An isoleucine on one strand of the target touches all three CDR loops of the starting nanobody (VHH). The target is a DUF6916 domain-containing protein from a Saprospiraceae bacterium, possibly just one domain of it. No affinity experiments back what follows, and every structure and outcome is a computed prediction.

Target sequence: MNIATFQELVGQEFKVTFSEEHEYMLTLAKVLEGNPIPELELEPYTLEFIGDVDSPVYSQGSFVVNHEKLGDMTLFLIPRQPDKNGIYYDCIVS

Starting nanobody: QVQLQESGGGLVQAGGSLRLSCAASGNISDILFGGWYRQAPGKEREFVASIVFFHTTKYADSVKGRFTISRDNAKNTVYLQMNSLKPEDTAVYYCAVVWLDIEEPGQFTLYWGQGTQVTVSS

Computed backbone of the complex, before any changes:
């Protein structure tokens, strides 16, 4: 999955299935380039997702994430400390 | 600082099995990438297997169906189960691990193990 694909989707909502009956819409707020790791042929980057401040905070894990243009993806989400603007998740893609 | 401890190598007869372990310790988050590479005498280091997060695995063609990579997040450990071993699998096996740097957001750090010898006799 190319970083440019997600860069075009900044500001859009993604449906995340944290568990059965626990689906939430998260907004893709940022796409952050990571350092390349050429020894492993990896070009990792980070997606920052933001959820509603009133939503539950889920522990890190791999979850199904859906977007209309991309379909279903299994992404590893890492929660960050929430603030008054929402609940943040970092997703590392390589 | 991160330290990797590889184990599980040794001498085995052709057709046998070994399980390599790569345990990570230090001030780090979970393993984001785990992989195994090997180097036989006089040859370049070559890819064997990798696991990205929990789900995405990748194997060199020469080991598909015989080797299985897995991980245990509770132990910060990556495993390589090697079955149906052949003399051509003889090599030093190195684990490679990528972690999210706790101190530098958005930065990923590659760590290599010291290597463990696997010798498959005919």
């Amino acid at each position: 999955m190319n970083i440019a694909t997600f860069q075009e989707l900044v500001g859009q909502e993604f449906k995340v299935t944290f568990s059965e009956e626990h689906e939430y819409m998260l907004t893709l707020a940022k796409v952050l380039e990571g350092n390349p790791i050429p020894e492993l042929e990896l070009e990792p980057y980070t997606l920052e997702f933001i959820g509603d401040v009133d939503s539950p905070v889920y522990s890190q894990g791999s979850f199904v994430v859906n977007h209309e243009k991309l379909g279903d993806m299994t992404l590893f989400l890492i929660p960050r400390q929430p603030d008054k603007n929402g609940i943040y998740y970092d997703c590392i893609v390589s | 600082q991160v330290q990797l401890q590889e184990s599980g190598g040794g001498l085995v007869q052709a057709g046998g099995s070994l399980r390599l372990s790569c345990a990570a310790s230090g001030n780090i988050s979970d393993i984001l990438f785990g992989g195994w590479y090997r180097q036989a005498p006089g040859k370049e280091r070559e890819f064997v297997a990798s696991i990205v997060f929990f789900h995405t695995t990748k194997y060199a063609d020469s080991v598909k169906g015989r080797f299985t990579i897995s991980r245990d997040n509770a132990k910060n450990t990556v495993y390589l189960q090697m079955n149906s071993l052949k003399p051509e699998d003889t090599a030093v096996y190195y684990c490679a691990v990528v972690w999210l740097d706790i101190e530098e957001p958005g930065q990923f750090t590659l760590y290599w193990g010291q290597g463990t010898q696997v010798t498959v006799s005919s």

Numbering runs sequentially along each chain, with no antibody scheme, and that isoleucine is target I92. Swaps are always in the binder. Each design is built on and compared with the baseline, the best design so far.

Q: Binder F108 in CDR3 rests against target G34, P44 and I92 and makes a backbone hydrogen bond with N35. Binder T56 (CDR2) and P105 (CDR3) have no lasting contact. Is T56F+P105V+F108L predicted to reduce binding?

A: Yes, it reduces it. The model cannot place this binder reliably, so there are no new contacts to read. Leucine may fill less space than the ring, and losing proline may loosen CDR3, but the effects cannot be separated.

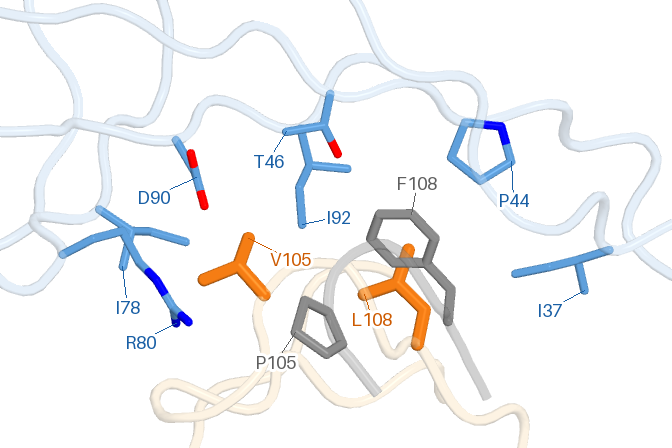
F108L and P105V near target I37, P44, T46 and I92, with old side chains gray, new ones orange and target residues blue. Throughout, dashed lines are the polar contacts of just the one model drawn; the description keeps to bonds found in a majority of the models.

Q: Binder L110, also in CDR3, lies against target I37 and the helical residues E39 and L40. Weaker or stronger in prediction: the binder with F108V+L110Y?

A: Much weaker, with no dependable binding arrangement. Valine may be too short to reach P44 and I92, and tyrosine may crowd the helix.

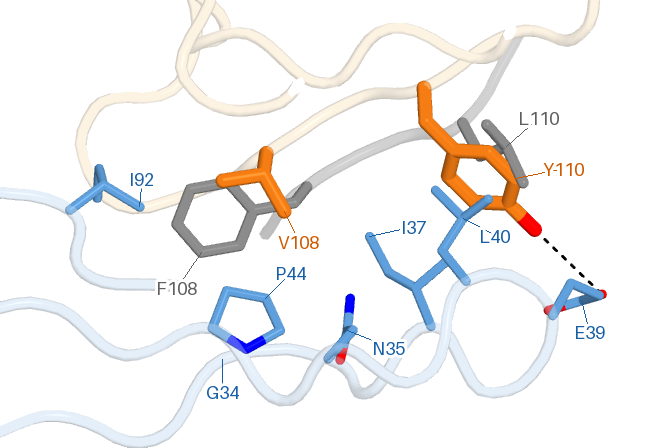
F108V and L110Y beside target N35, I37, E39, L40 and P44.

Q: Binder F53 in CDR2 contacts target F76 and I92, sharing the latter with F108. Does F53S+F108N strengthen or weaken the modelled complex?

A: It weakens it greatly, and the binder's position becomes uncertain. Two rings give way to small polar groups, which probably cover the hydrophobic surface poorly.

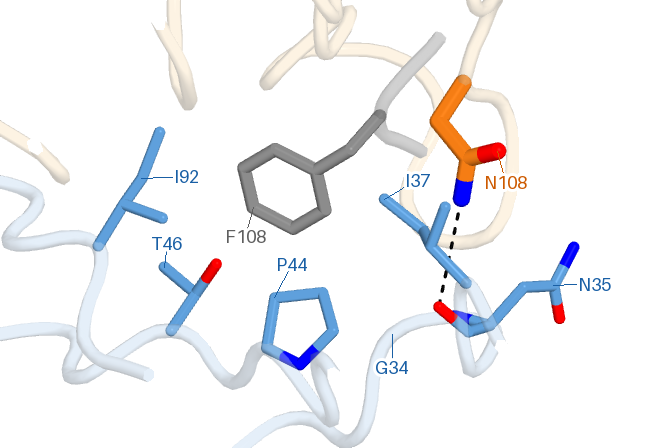
F108N with target G34, N35, P44 and I92.

Q: Binder Q107 in CDR3 only grazes target N35, while F53 and F108 both meet I92. Is F53R+Q107D+F108L expected to reduce binding?

A: Yes, and no trustworthy complex emerges. Arginine brings charge to a spot facing nonpolar F76 and I92, a plausible cost, though the other swaps may contribute.

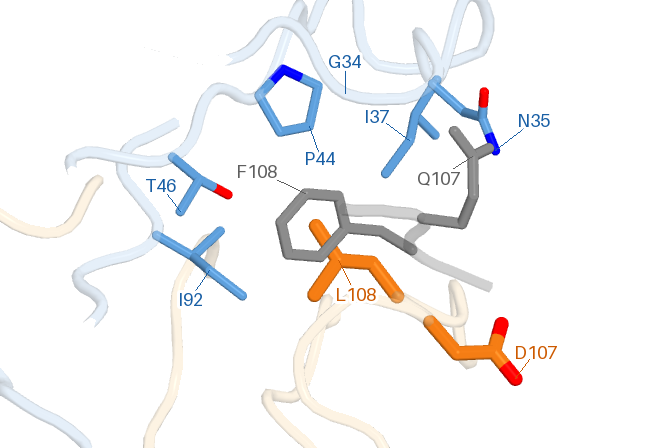
F108L and Q107D beside target G34, N35, P44 and I92.

Q: Binder A96 and G106, both in CDR3, make glancing contacts, A96 with target L40 and G106 with E33, G34, N35 and T46. F53 leans on F76 and I92. Weaker or stronger in prediction: the binder with F53Y+A96Y+G106D?

A: Neither, so the baseline stays. Y53 keeps F76 and hydrogen-bonds to the backbone of I92, Y96 settles against L40, and D106 pairs backbone to backbone with N35. Binder P105 gains a backbone hydrogen bond with target T46. However, binder D30 loses its hydrogen bond to target Q60, and binder F33 leaves L40. The gains and losses may simply cancel.

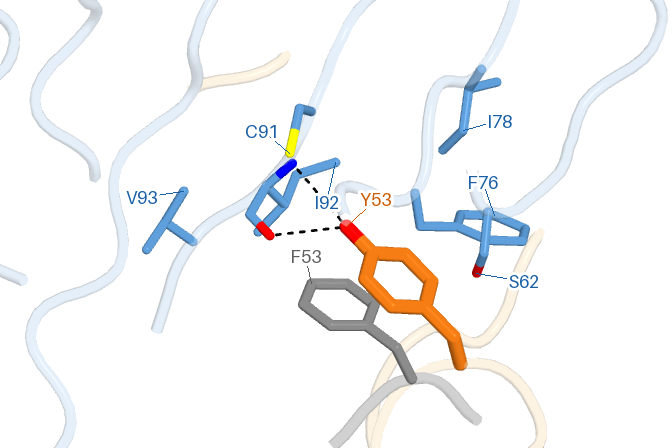
F53Y with target F76, I78 and I92.

Q: Binder F108 reaches target P44 and I92, and L110 covers I37, E39 and L40. Does F108V+L110N strengthen or weaken the modelled complex?

A: It weakens it sharply, leaving no credible placement. Asparagine is a poor chemical match for I37 and L40. Still, both designs containing V108 fall far, so valine may be a shared cause.

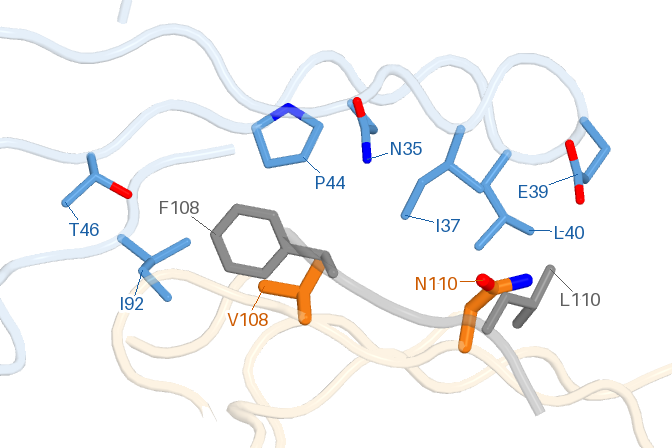
F108V and L110N among target I37, E39, L40, P44 and I92.

Q: Binder F53 touches target F76, F108 touches P44, and both touch I92. Is F53A+F108L predicted to reduce binding?

A: Yes, it reduces it, and the model finds no convincing fit. Both replacements are nonpolar, so lost bulk is a likelier explanation than polarity.

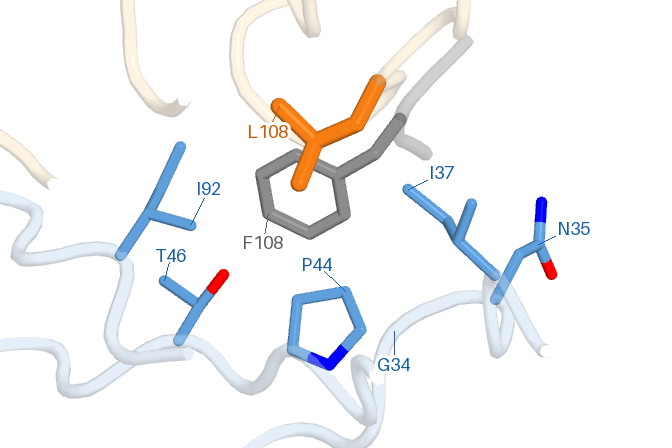
F108L next to target G34, N35, P44 and I92.

Q: Binder L32 in CDR1 contacts target I92, as F108 does. Weaker or stronger in prediction: the binder with L32I+F108E?

A: Weaker, with the complex unresolved. Burying a carboxylate against P44 and I92 is probably costly, and the effect of isoleucine's different branching cannot be judged separately.

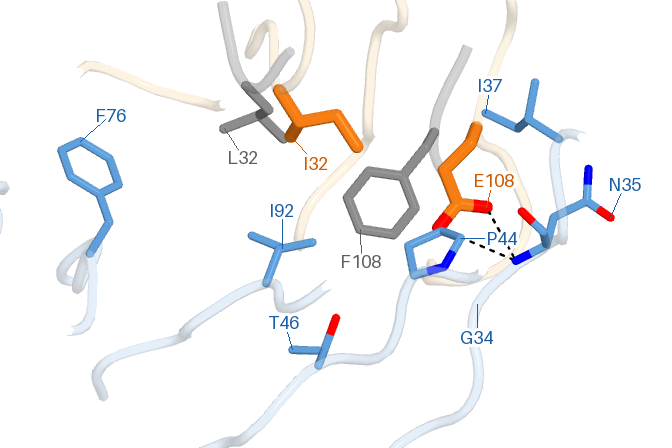
F108E and L32I near target N35, P44, F76 and I92.

Q: Binder D30 in CDR1 hydrogen-bonds to Q60 in a target loop, and F108 sits by G34, P44 and I92. Does D30T+F108I strengthen or weaken the modelled complex?

A: It weakens it, and no reliable structure results. Threonine may miss Q60, and isoleucine, branched close to the backbone, may fit the space at 108 poorly.

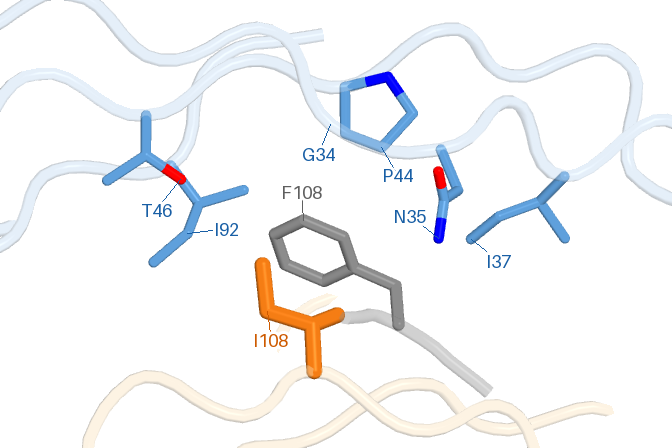
F108I with target G34, N35, P44 and I92.

Q: Binder F33 in CDR1 lies on target L40 and L42, while L100 in CDR3 just brushes I92. Is F33L+L100W expected to reduce binding?

A: No, it increases it, and both swaps enter the baseline. L33 keeps only L42, but W100 spreads over target I78 and I92, and binder G106 gains a backbone hydrogen bond with N35. The broad indole plausibly covers hydrophobic strand surface that leucine leaves open, although neither swap is tested alone.

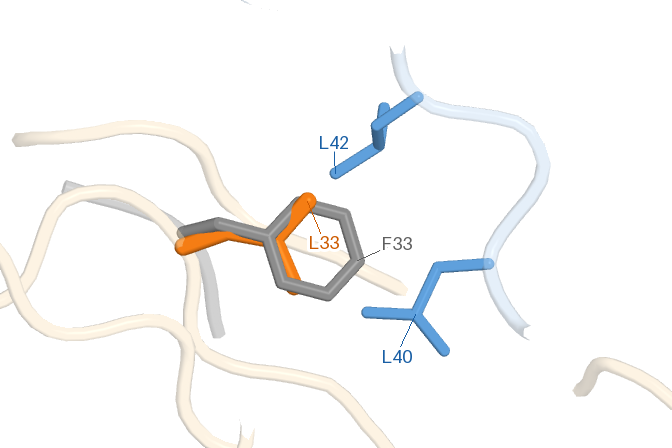
F33L beside target L40 and L42.

Q: In this baseline, binder L32 touches target P44 and I92, and I28 in CDR1 has no stable contact. Weaker or stronger in prediction: the binder with I28T+L32N?

A: Weaker. T28 stays clear of the target, and N32 trades P44 and I92 for F76. In the binder's framework, W112 loses target L40, while Y37 gains E39 and F47 gains L40 and E41. Losing nonpolar cover at 32 may shift the whole binder.

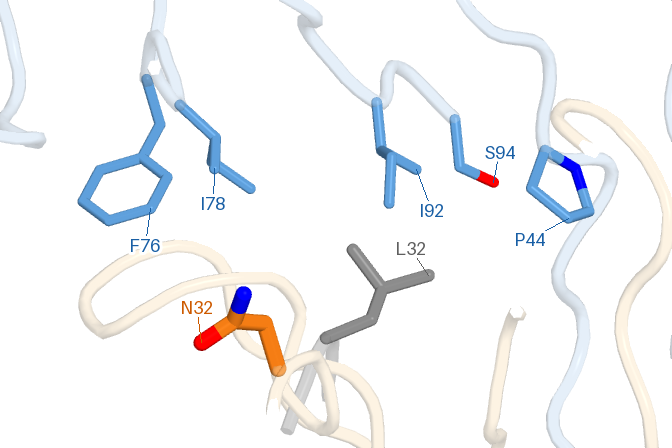
L32N among target P44, F76, I78 and I92.

Q: Binder T56 remains without a regular partner, and L32 rests on target P44 and I92. Does L32N+T56F strengthen or weaken the modelled complex?

A: It weakens it. N32 only skims target I78, and F56 skims T74 and L75. Binder Y37, L110 and W112 all lose target L40, though binder F47 reaches L40 and E41, and S50 hydrogen-bonds to the L40 backbone. A second decline with N32 suggests that asparagine suits this nonpolar spot poorly.

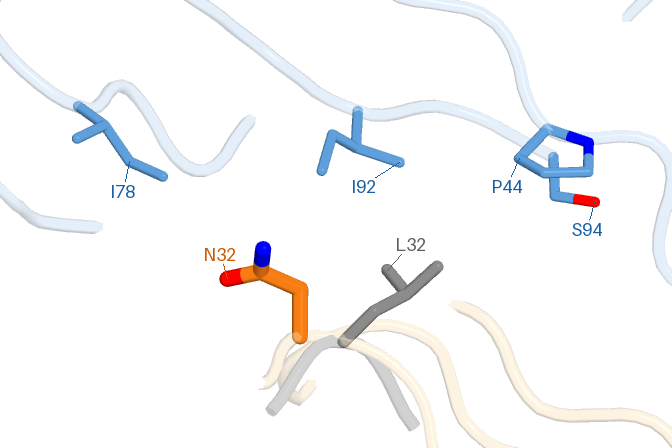
L32N with target P44, I78, I92 and S94.

Q: Binder D30 now only grazes target Q60 and F76. L32 meets P44 and I92, and L110 meets I37, E39 and L40. Is D30I+L32F+L110Y predicted to reduce binding?

A: Yes, it reduces it. I30 stays marginally near Q60, F32 keeps leucine's partners and adds S94, and Y110 keeps its predecessor's and hydrogen-bonds to E39. Binder Y37 hydrogen-bonds to the target L40 backbone, A96 reaches L40, and W100 reaches D90. These richer contacts do not explain the decline.

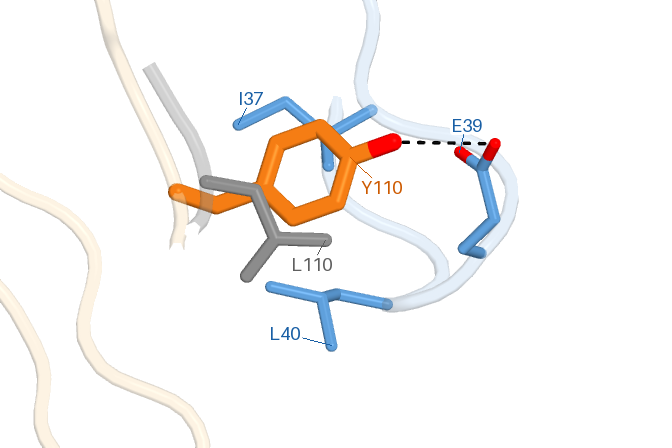
L110Y against target I37, E39 and L40.

Q: Binder L32 and F108 share target P44 and I92, and F108 also contacts G34 and N35. Weaker or stronger in prediction: the binder with L32F+F108I?

A: Much weaker, with no believable arrangement. Moving the ring from 108 to 32 keeps the same composition, which suggests that shape and placement matter beyond hydrophobicity.

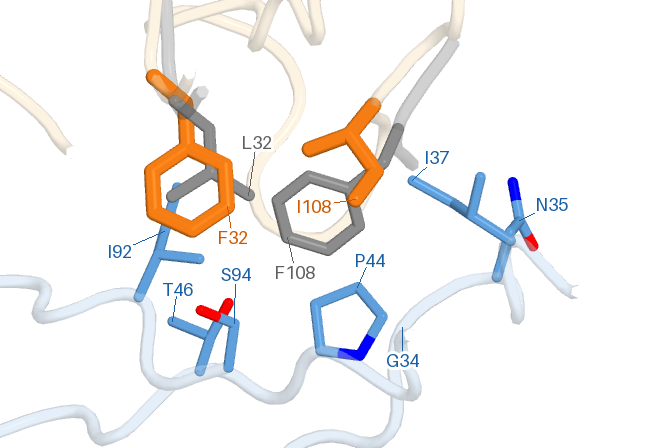
F108I and L32F near target N35, P44, I92 and S94.

Q: In CDR2, binder F53 touches target F76 and I92, and F54 touches F76. Does F53I+F54N strengthen or weaken the modelled complex?

A: It strengthens it, and this becomes the baseline. I53 and N54 both contact F76, and position 53 lets go of I92. No new contact explains the gain. Perhaps the rings are dispensable with binder W100 on I92, and a smaller loop tip fits more easily.

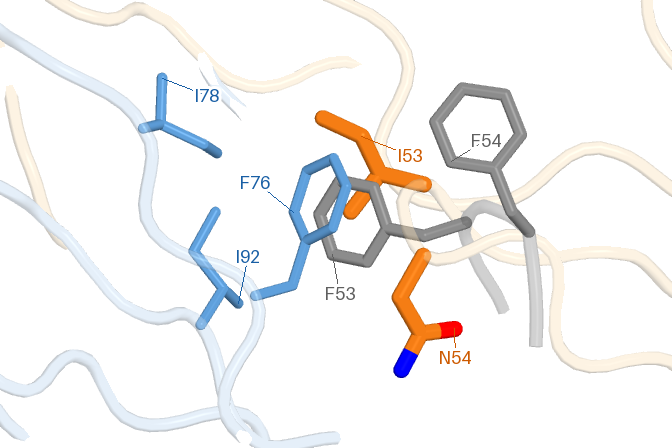
F53I and F54N beside target F76, I78 and I92.

Q: Binder V52 in CDR2 brushes target S94, and G106 pairs with the backbone of N35. F108 hydrogen-bonds to N35 and lies against G34, P44 and I92. Is V52E+G106R+F108L expected to reduce binding?

A: No, it increases it, and all three swaps are kept. E52 remains at the fringe near S94. R106 lies along target L32 and T46 and forms salt bridges with E48 and D90, despite the like charge of nearby target R80. L108 keeps the N35 hydrogen bond and contacts I37, P44 and I92.

Elsewhere, binder D30 regains its bond to target Q60, W100 extends to F76, and N54 trades F76 for a hydrogen bond to the T74 backbone, while binder L33 loses L42. The salt bridges are a plausible source of the gain, but no design isolates them. F108L also appears in weaker designs, so its value may depend on its companions.

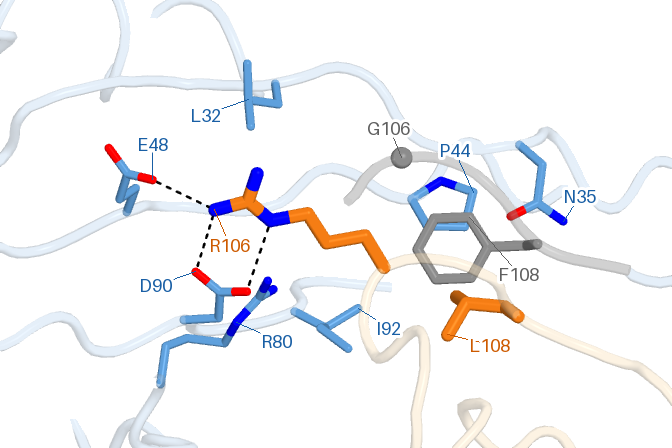
F108L and G106R among target L32, N35, P44, E48, R80, D90 and I92.

The best design overall carries F33L+V52E+F53I+F54N+L100W+G106R+F108L. It is predicted to bind far better than the start, with moderate confidence in the modelled interface.

Final nanobody: QVQLQESGGGLVQAGGSLRLSCAASGNISDILLGGWYRQAPGKEREFVASIEINHTTKYADSVKGRFTISRDNAKNTVYLQMNSLKPEDTAVYYCAVVWWDIEEPRQLTLYWGQGTQVTVSS

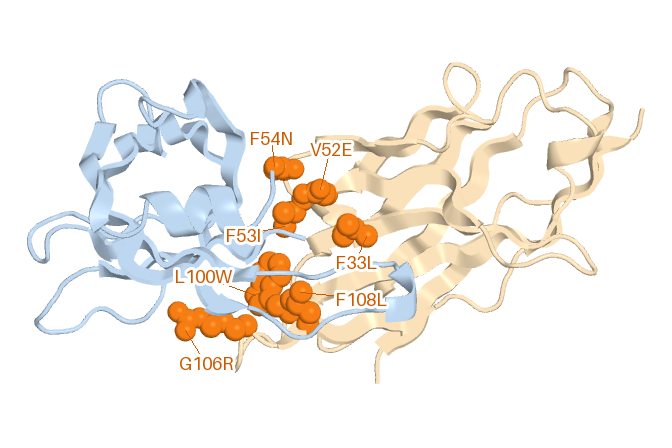
The whole final complex, with the target pale blue, the binder pale orange and side chains that differ from the start as orange spheres.

The predictions favor nonpolar cover over target F76, I78, I92 and P44, supplied by binder L32, I53, the large ring of W100, and leucine or phenylalanine at 108, whose backbone bonds to N35. Around target I37 and L40, they favor keeping the hydrophobic side chains of binder Y37, V98, L110 and W112. At the polar edges, they favor a long, positive side chain at 106 for target E48 and D90, and hydrogen-bonding groups at 30 and 54 for Q60 and the T74 backbone.

They argue against polar, charged or beta-branched residues at binder 108, against replacing binder L32 or L110, and against very small or charged residues at 53, though each warning comes from combined swaps. On this target, added contacts alone do not ensure better predicted binding.